The target was a DUF3489 domain-containing protein from Alphaproteobacteria.

Target sequence: MASQTPKSSNHKKSKANTAAVSKAATAKPSKLDRVVTLLRQKKGASLEELCTITGWQIHSVRGAIAGSLKKKGHVITSEKIDGIRRYRIGETE

Starting nanobody, numbered sequentially along the chain: QVQLVESGGGLVQAGGTLKLSCAASGSISSIYAMAWYRQAPGKQRELVASIFQGGETDYADSVKGRFTISKDNAENTLYLRMNSLKPEDTAVYYCKALDYEYGGLYSYWGQGTQVTVSS

All structures and binding outcomes here were predicted by computation, and none was measured in an experiment.

The first candidate changed two residues in the nanobody's CDR2 loop, Ser50 to Tyr and Phe52 to Asp, and was predicted to bind far worse than the start. Ser50 had grazed the target's Thr52 and Gly55, while Phe52 had rested against its Arg34 and Ile53. The variant had no reliable pose. Extra bulk at 50 or a charge beside the hydrophobic isoleucine could have been responsible.

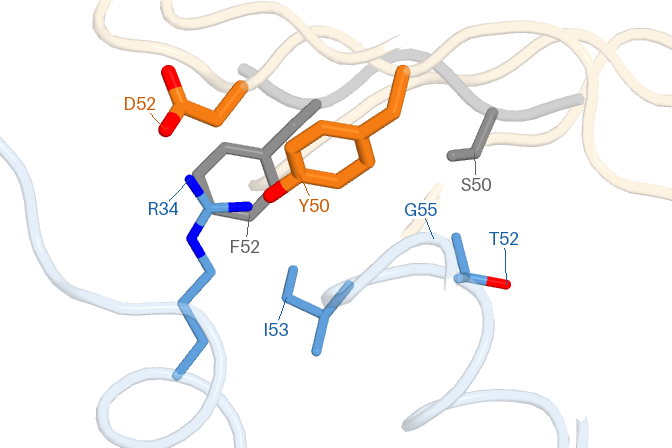
Ser50 to Tyr and Phe52 to Asp near target Arg34, Thr52, Ile53 and Gly55, with old side chains gray, new ones orange and target residues blue. In every panel, a dashed line is a polar contact in that particular model; some don't hold up in repeat predictions, and the text doesn't count them.

Next came Phe52 to Leu with Asp58 to Val, also in CDR2. Predicted binding was much worse. Leucine kept the packing against target Arg34 and Ile53, but valine, though it touched target Thr54 and Gly55, could not replace the aspartate's salt bridge to target Lys31. New contacts elsewhere did not compensate, which suggested that the charge pair mattered.

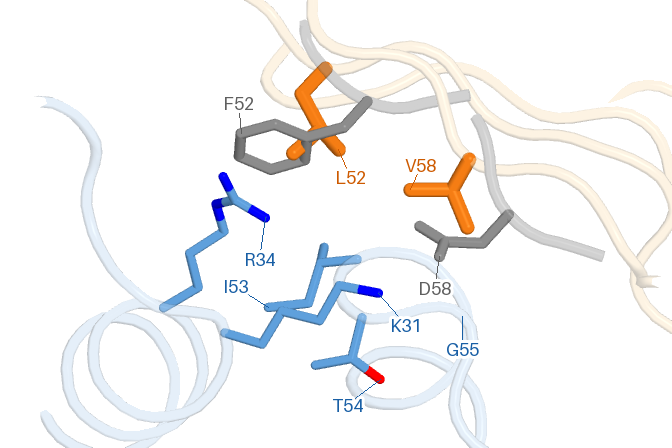
Phe52 to Leu and Asp58 to Val, with target Lys31, Arg34, Ile53 and Gly55.

In CDR3, Tyr106 to Glu and Ser107 to Gln together were predicted to bind far worse. The original residues had only brushed the target's Lys43 and Glu49, respectively, yet the variant could not be placed with confidence. Such light contacts did not explain the loss.

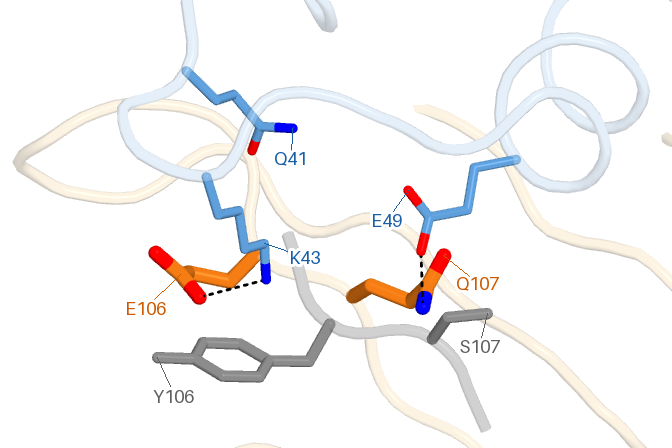
Tyr106 to Glu and Ser107 to Gln beside target Gln41, Lys43 and Glu49.

A candidate pairing Met34 to Thr in CDR1 with Ser107 to Lys was predicted to bind worse. Lys107 formed a salt bridge with target Glu48, while position 34 lost its faint contact with target Thr52. The nanobody shifted, its Tyr100 reaching target Gln41 and its Leu105 losing a backbone hydrogen bond to target Lys43. An added salt bridge did not guarantee a better interface.

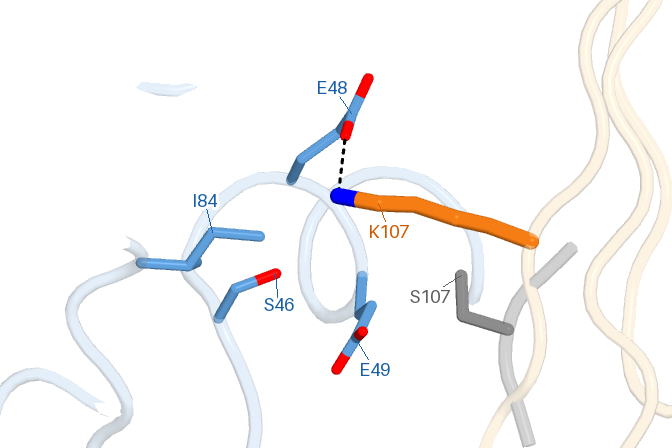
Ser107 to Lys, with target Ser46, Glu48, Glu49 and Ile84.

Ser50 to Arg, on its own, made predicted binding far worse. The small serine had sat close to target Thr52 and Gly55, and with arginine no dependable pose emerged. There was probably too little room for a long side chain, a reading that also fitted the earlier tyrosine.

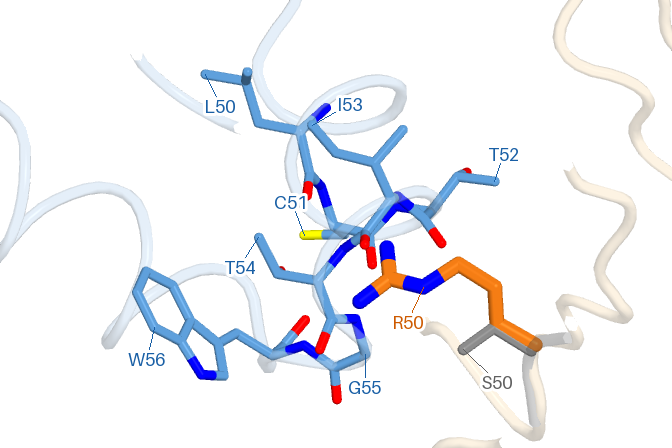
Ser50 to Arg laid onto the earlier pose, near target Thr52, Ile53 and Gly55.

With Tyr100 to Ile in CDR3, the nanobody was predicted to bind better. Tyrosine had made no lasting contact, whereas isoleucine packed against target Leu38 and Gln41, so a compact hydrophobic side chain seemed to suit this patch. The pose shifted, adding a hydrogen bond from binder Ser50 to the backbone of target Thr52, although binder Phe52 lost touch with target Ile53. This candidate replaced the start as the working design.

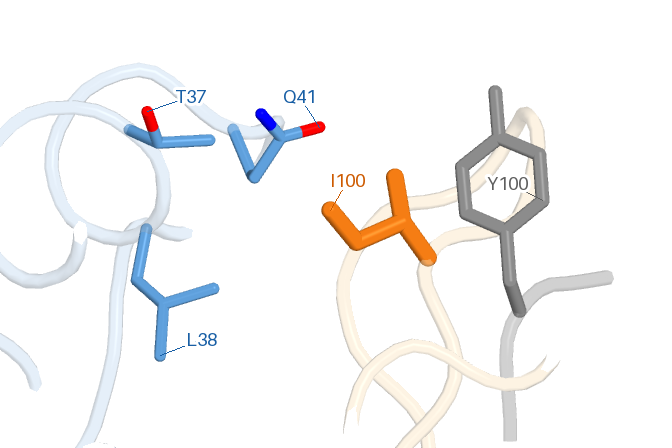
Tyr100 to Ile beside target Thr37, Leu38 and Gln41.

Phe52 to Leu then returned alone and was predicted to bind better than the working design. Phenylalanine now reached only target Arg34, but leucine touched both Arg34 and Ile53, perhaps fitting the shifted pose more easily than a rigid ring. The mutation was kept. It also pointed to Asp58 to Val as the likelier problem in the earlier pair, though the background had since changed.

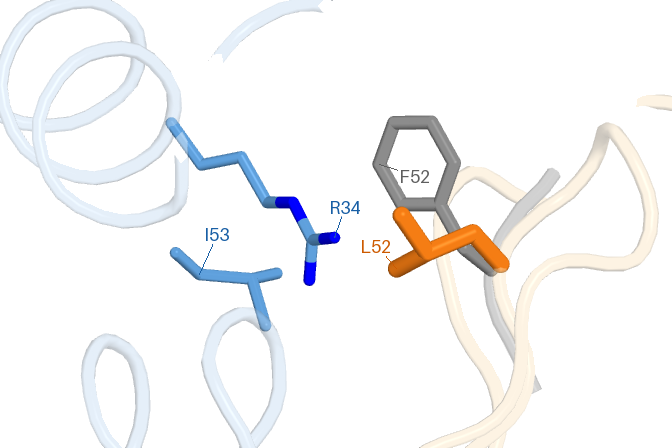
Phe52 to Leu, with target Arg34 and Ile53.

Gly54 to Tyr in CDR2 and Gly103 to Asp in CDR3 left predicted binding about the same. Position 54 had no stable target contact in either form, and position 103 still only skimmed target Lys42 and Lys43, forming no salt bridge despite its new negative charge. Neither mutation was carried forward.

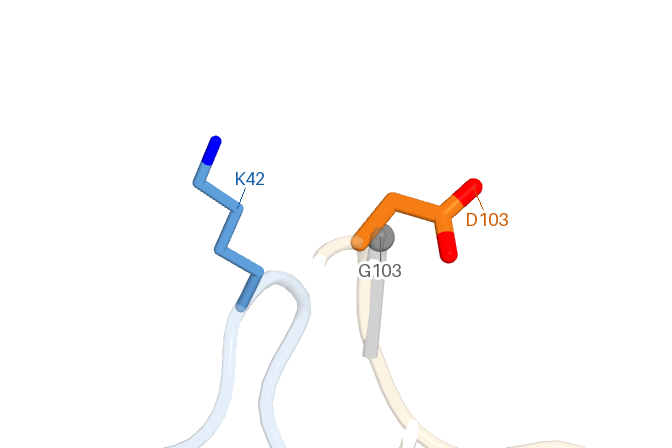
Gly103 to Asp near target Lys42.

The candidate carrying Tyr102 to Asp in CDR3 was predicted to bind worse. Where tyrosine had made only glancing contact with target Lys42, binder Asp102 and Gly103 both formed backbone hydrogen bonds with it. Over in CDR2, however, Glu56 lost its salt bridge to target Arg34, which may have outweighed those gains.

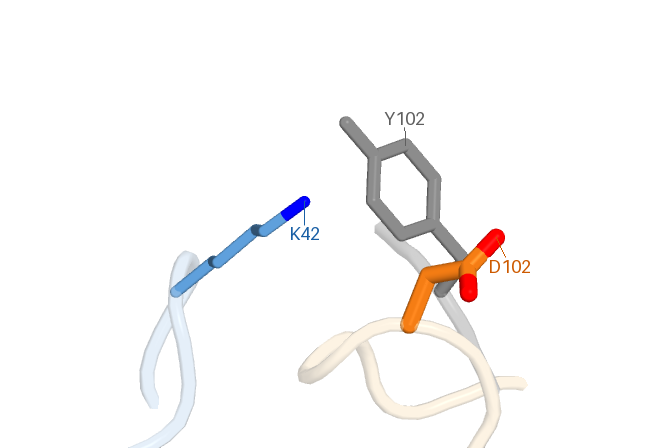
Tyr102 to Asp beside target Lys42.

Combining Asp58 to Glu with Leu98 to Thr in CDR3 gave much worse predicted binding. In the working design, Asp58 paired with target Lys31 and Arg34, and Leu98 lay against target Glu49 and Thr52. Glutamate kept the charge but lengthened its reach, while threonine offered less hydrophobic surface. No trustworthy pose was found, and either change could have been at fault.

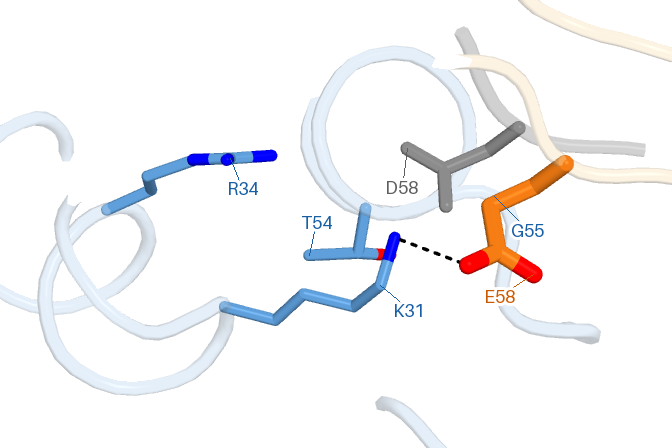
Asp58 to Glu, with target Lys31, Arg34, Thr54 and Gly55.

Tyr32 to Phe in CDR1, together with Leu98 to Asp, was also predicted to bind far worse, and its pose was uncertain. Tyr32 had packed against target Leu38 and Ile53, and phenylalanine removed only its hydroxyl. The aspartate looked more disruptive, since it would put a negative charge next to target Glu49, but it was not tested alone.

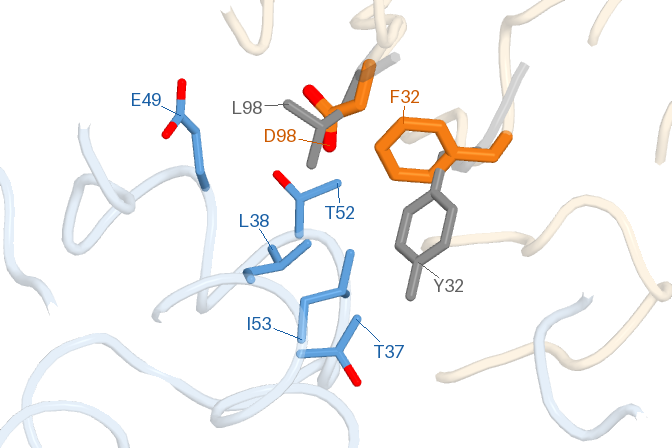
Tyr32 to Phe and Leu98 to Asp laid onto the earlier pose, near target Leu38, Glu49, Thr52 and Ile53.

Two CDR3 leucines changed next, Leu98 to Ile and Leu105 to Tyr, and predicted binding fell sharply. Leu105 had nestled among target Leu38, Gln41, Ala45 and Glu49, sharing that glutamate with Leu98. The variant found no convincing placement. A bulky ring at 105, or branching closer to the backbone at 98, might have spoiled the fit.

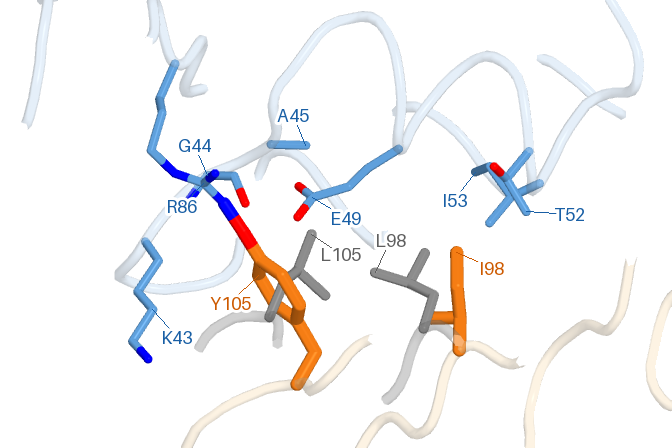
Leu98 to Ile and Leu105 to Tyr, with target Ala45, Glu49, Thr52 and Ile53.

Leu98 to Arg with Ser107 to Ala was predicted to bind much worse. Both original residues had engaged target Glu49, leucine by packing and serine, in this working design, by a hydrogen bond. Alanine removed the serine's hydroxyl, and although arginine could in principle pair with glutamate, no reliable complex emerged.

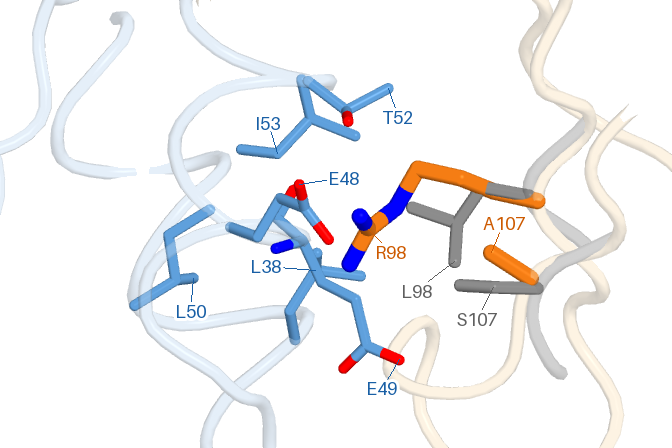
Leu98 to Arg and Ser107 to Ala laid onto the earlier pose, near target Glu48, Glu49 and Thr52.

For Glu56 to Asp plus Leu98 to Tyr, the prediction was again far worse binding. The shorter acid may have struggled to maintain Glu56's salt bridge to target Arg34, and tyrosine may have crowded target Glu49 and Thr52. Without a credible pose, both explanations remained conjecture.

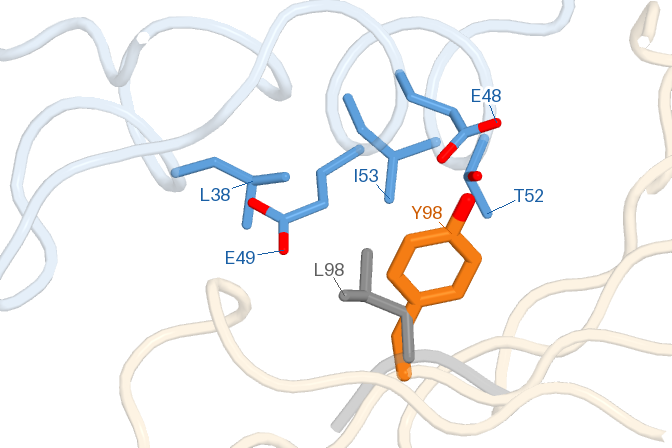
Leu98 to Tyr laid onto the earlier pose, near target Glu49, Thr52 and Ile53.

Gly104 to Val in CDR3 made no appreciable difference to predicted binding. Glycine had scarcely met target Lys42, while valine packed against both Lys42 and Lys43, and binder Tyr102 and Gly103 gained backbone hydrogen bonds to Lys42. Extra contacts with this target loop apparently added little, and the working design stayed as it was.

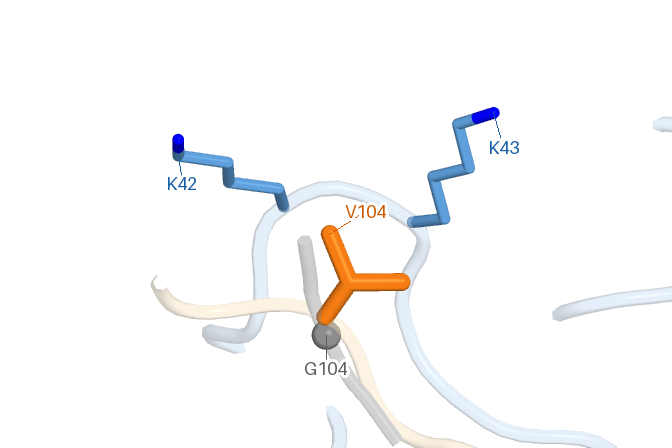
Gly104 to Val beside target Lys42 and Lys43.

Leu98 to Phe, as a single mutation, was predicted to bind far worse. Leucine's packing against target Glu49 and Thr52 gave way to an uncertain pose, this time with no second mutation to share the blame. Since phenylalanine is hydrophobic too, the site probably depended on leucine's size and shape, consistent with every other replacement tried there.

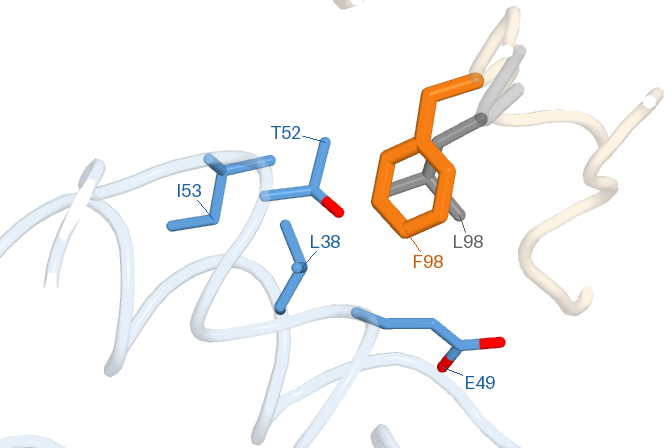
Leu98 to Phe, with target Leu38, Glu49, Thr52 and Ile53.

A candidate with Tyr32 to Leu and Ile100 to Leu was predicted to bind better. Leu32 held on to target Ile53 but no longer reached target Leu38, and Leu100 preserved the packing against target Gln41. Binder Lys96 regained a hydrogen bond to the backbone of target Glu48, while other contacts disappeared, including binder Asp58's salt bridge to target Arg34. These exchanges did not clearly explain the gain, and neither mutation could be credited alone. Both were kept.

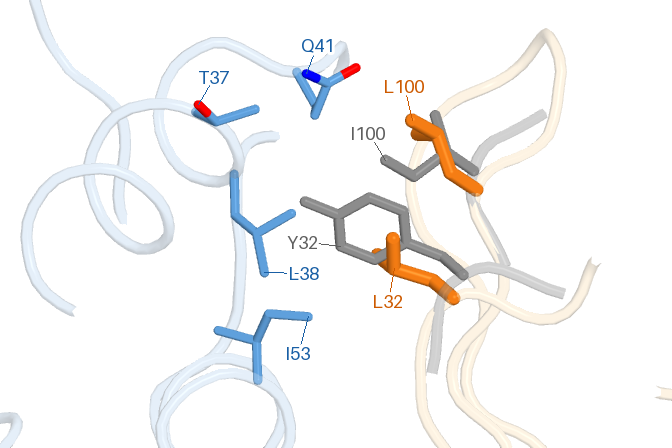
Tyr32 to Leu and Ile100 to Leu, with target Thr37, Leu38, Gln41 and Ile53.

That candidate was the best overall. With leucine replacing the original Tyr32, Phe52 and Tyr100, it had a confidently modelled interface and was predicted to bind far better than the start.

Final sequence: QVQLVESGGGLVQAGGTLKLSCAASGSISSILAMAWYRQAPGKQRELVASILQGGETDYADSVKGRFTISKDNAENTLYLRMNSLKPEDTAVYYCKALDLEYGGLYSYWGQGTQVTVSS

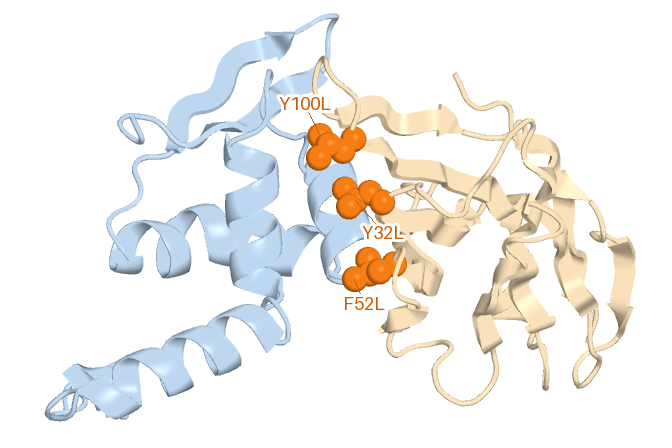
The whole final complex, with the target pale blue, the binder pale orange and the side chains that differ from the start as orange spheres.

For this target, the predictions favored medium-sized aliphatic side chains on and around its helices: binder Leu32 and Leu52 against target Ile53, Leu100 against target Gln41, Leu105 against target Leu38, Ala45 and Glu49, and especially Leu98 against target Glu49 and Thr52. They also favored keeping the CDR2 acids, with Glu56 paired to target Lys28 and Arg34, and Asp58 to target Lys31.

Several residues that were never varied supported the modelled interface as well. Framework Arg45 and Trp109 met target Glu48 through a salt bridge and packing, and framework Leu47 engaged target Gly55 and Gln57. Binder Tyr37 and Lys96 hydrogen-bonded to target Thr52 and the Glu48 backbone.

The predictions argued against large side chains at binder position 50 and against replacing Leu98. Less directly, since they changed only in pairs, Asp58, Leu105 and Ser107, with its hydrogen bond to target Glu49, also looked best left alone. Adding contacts to the target's Lys42 and Lys43 brought no predicted gain.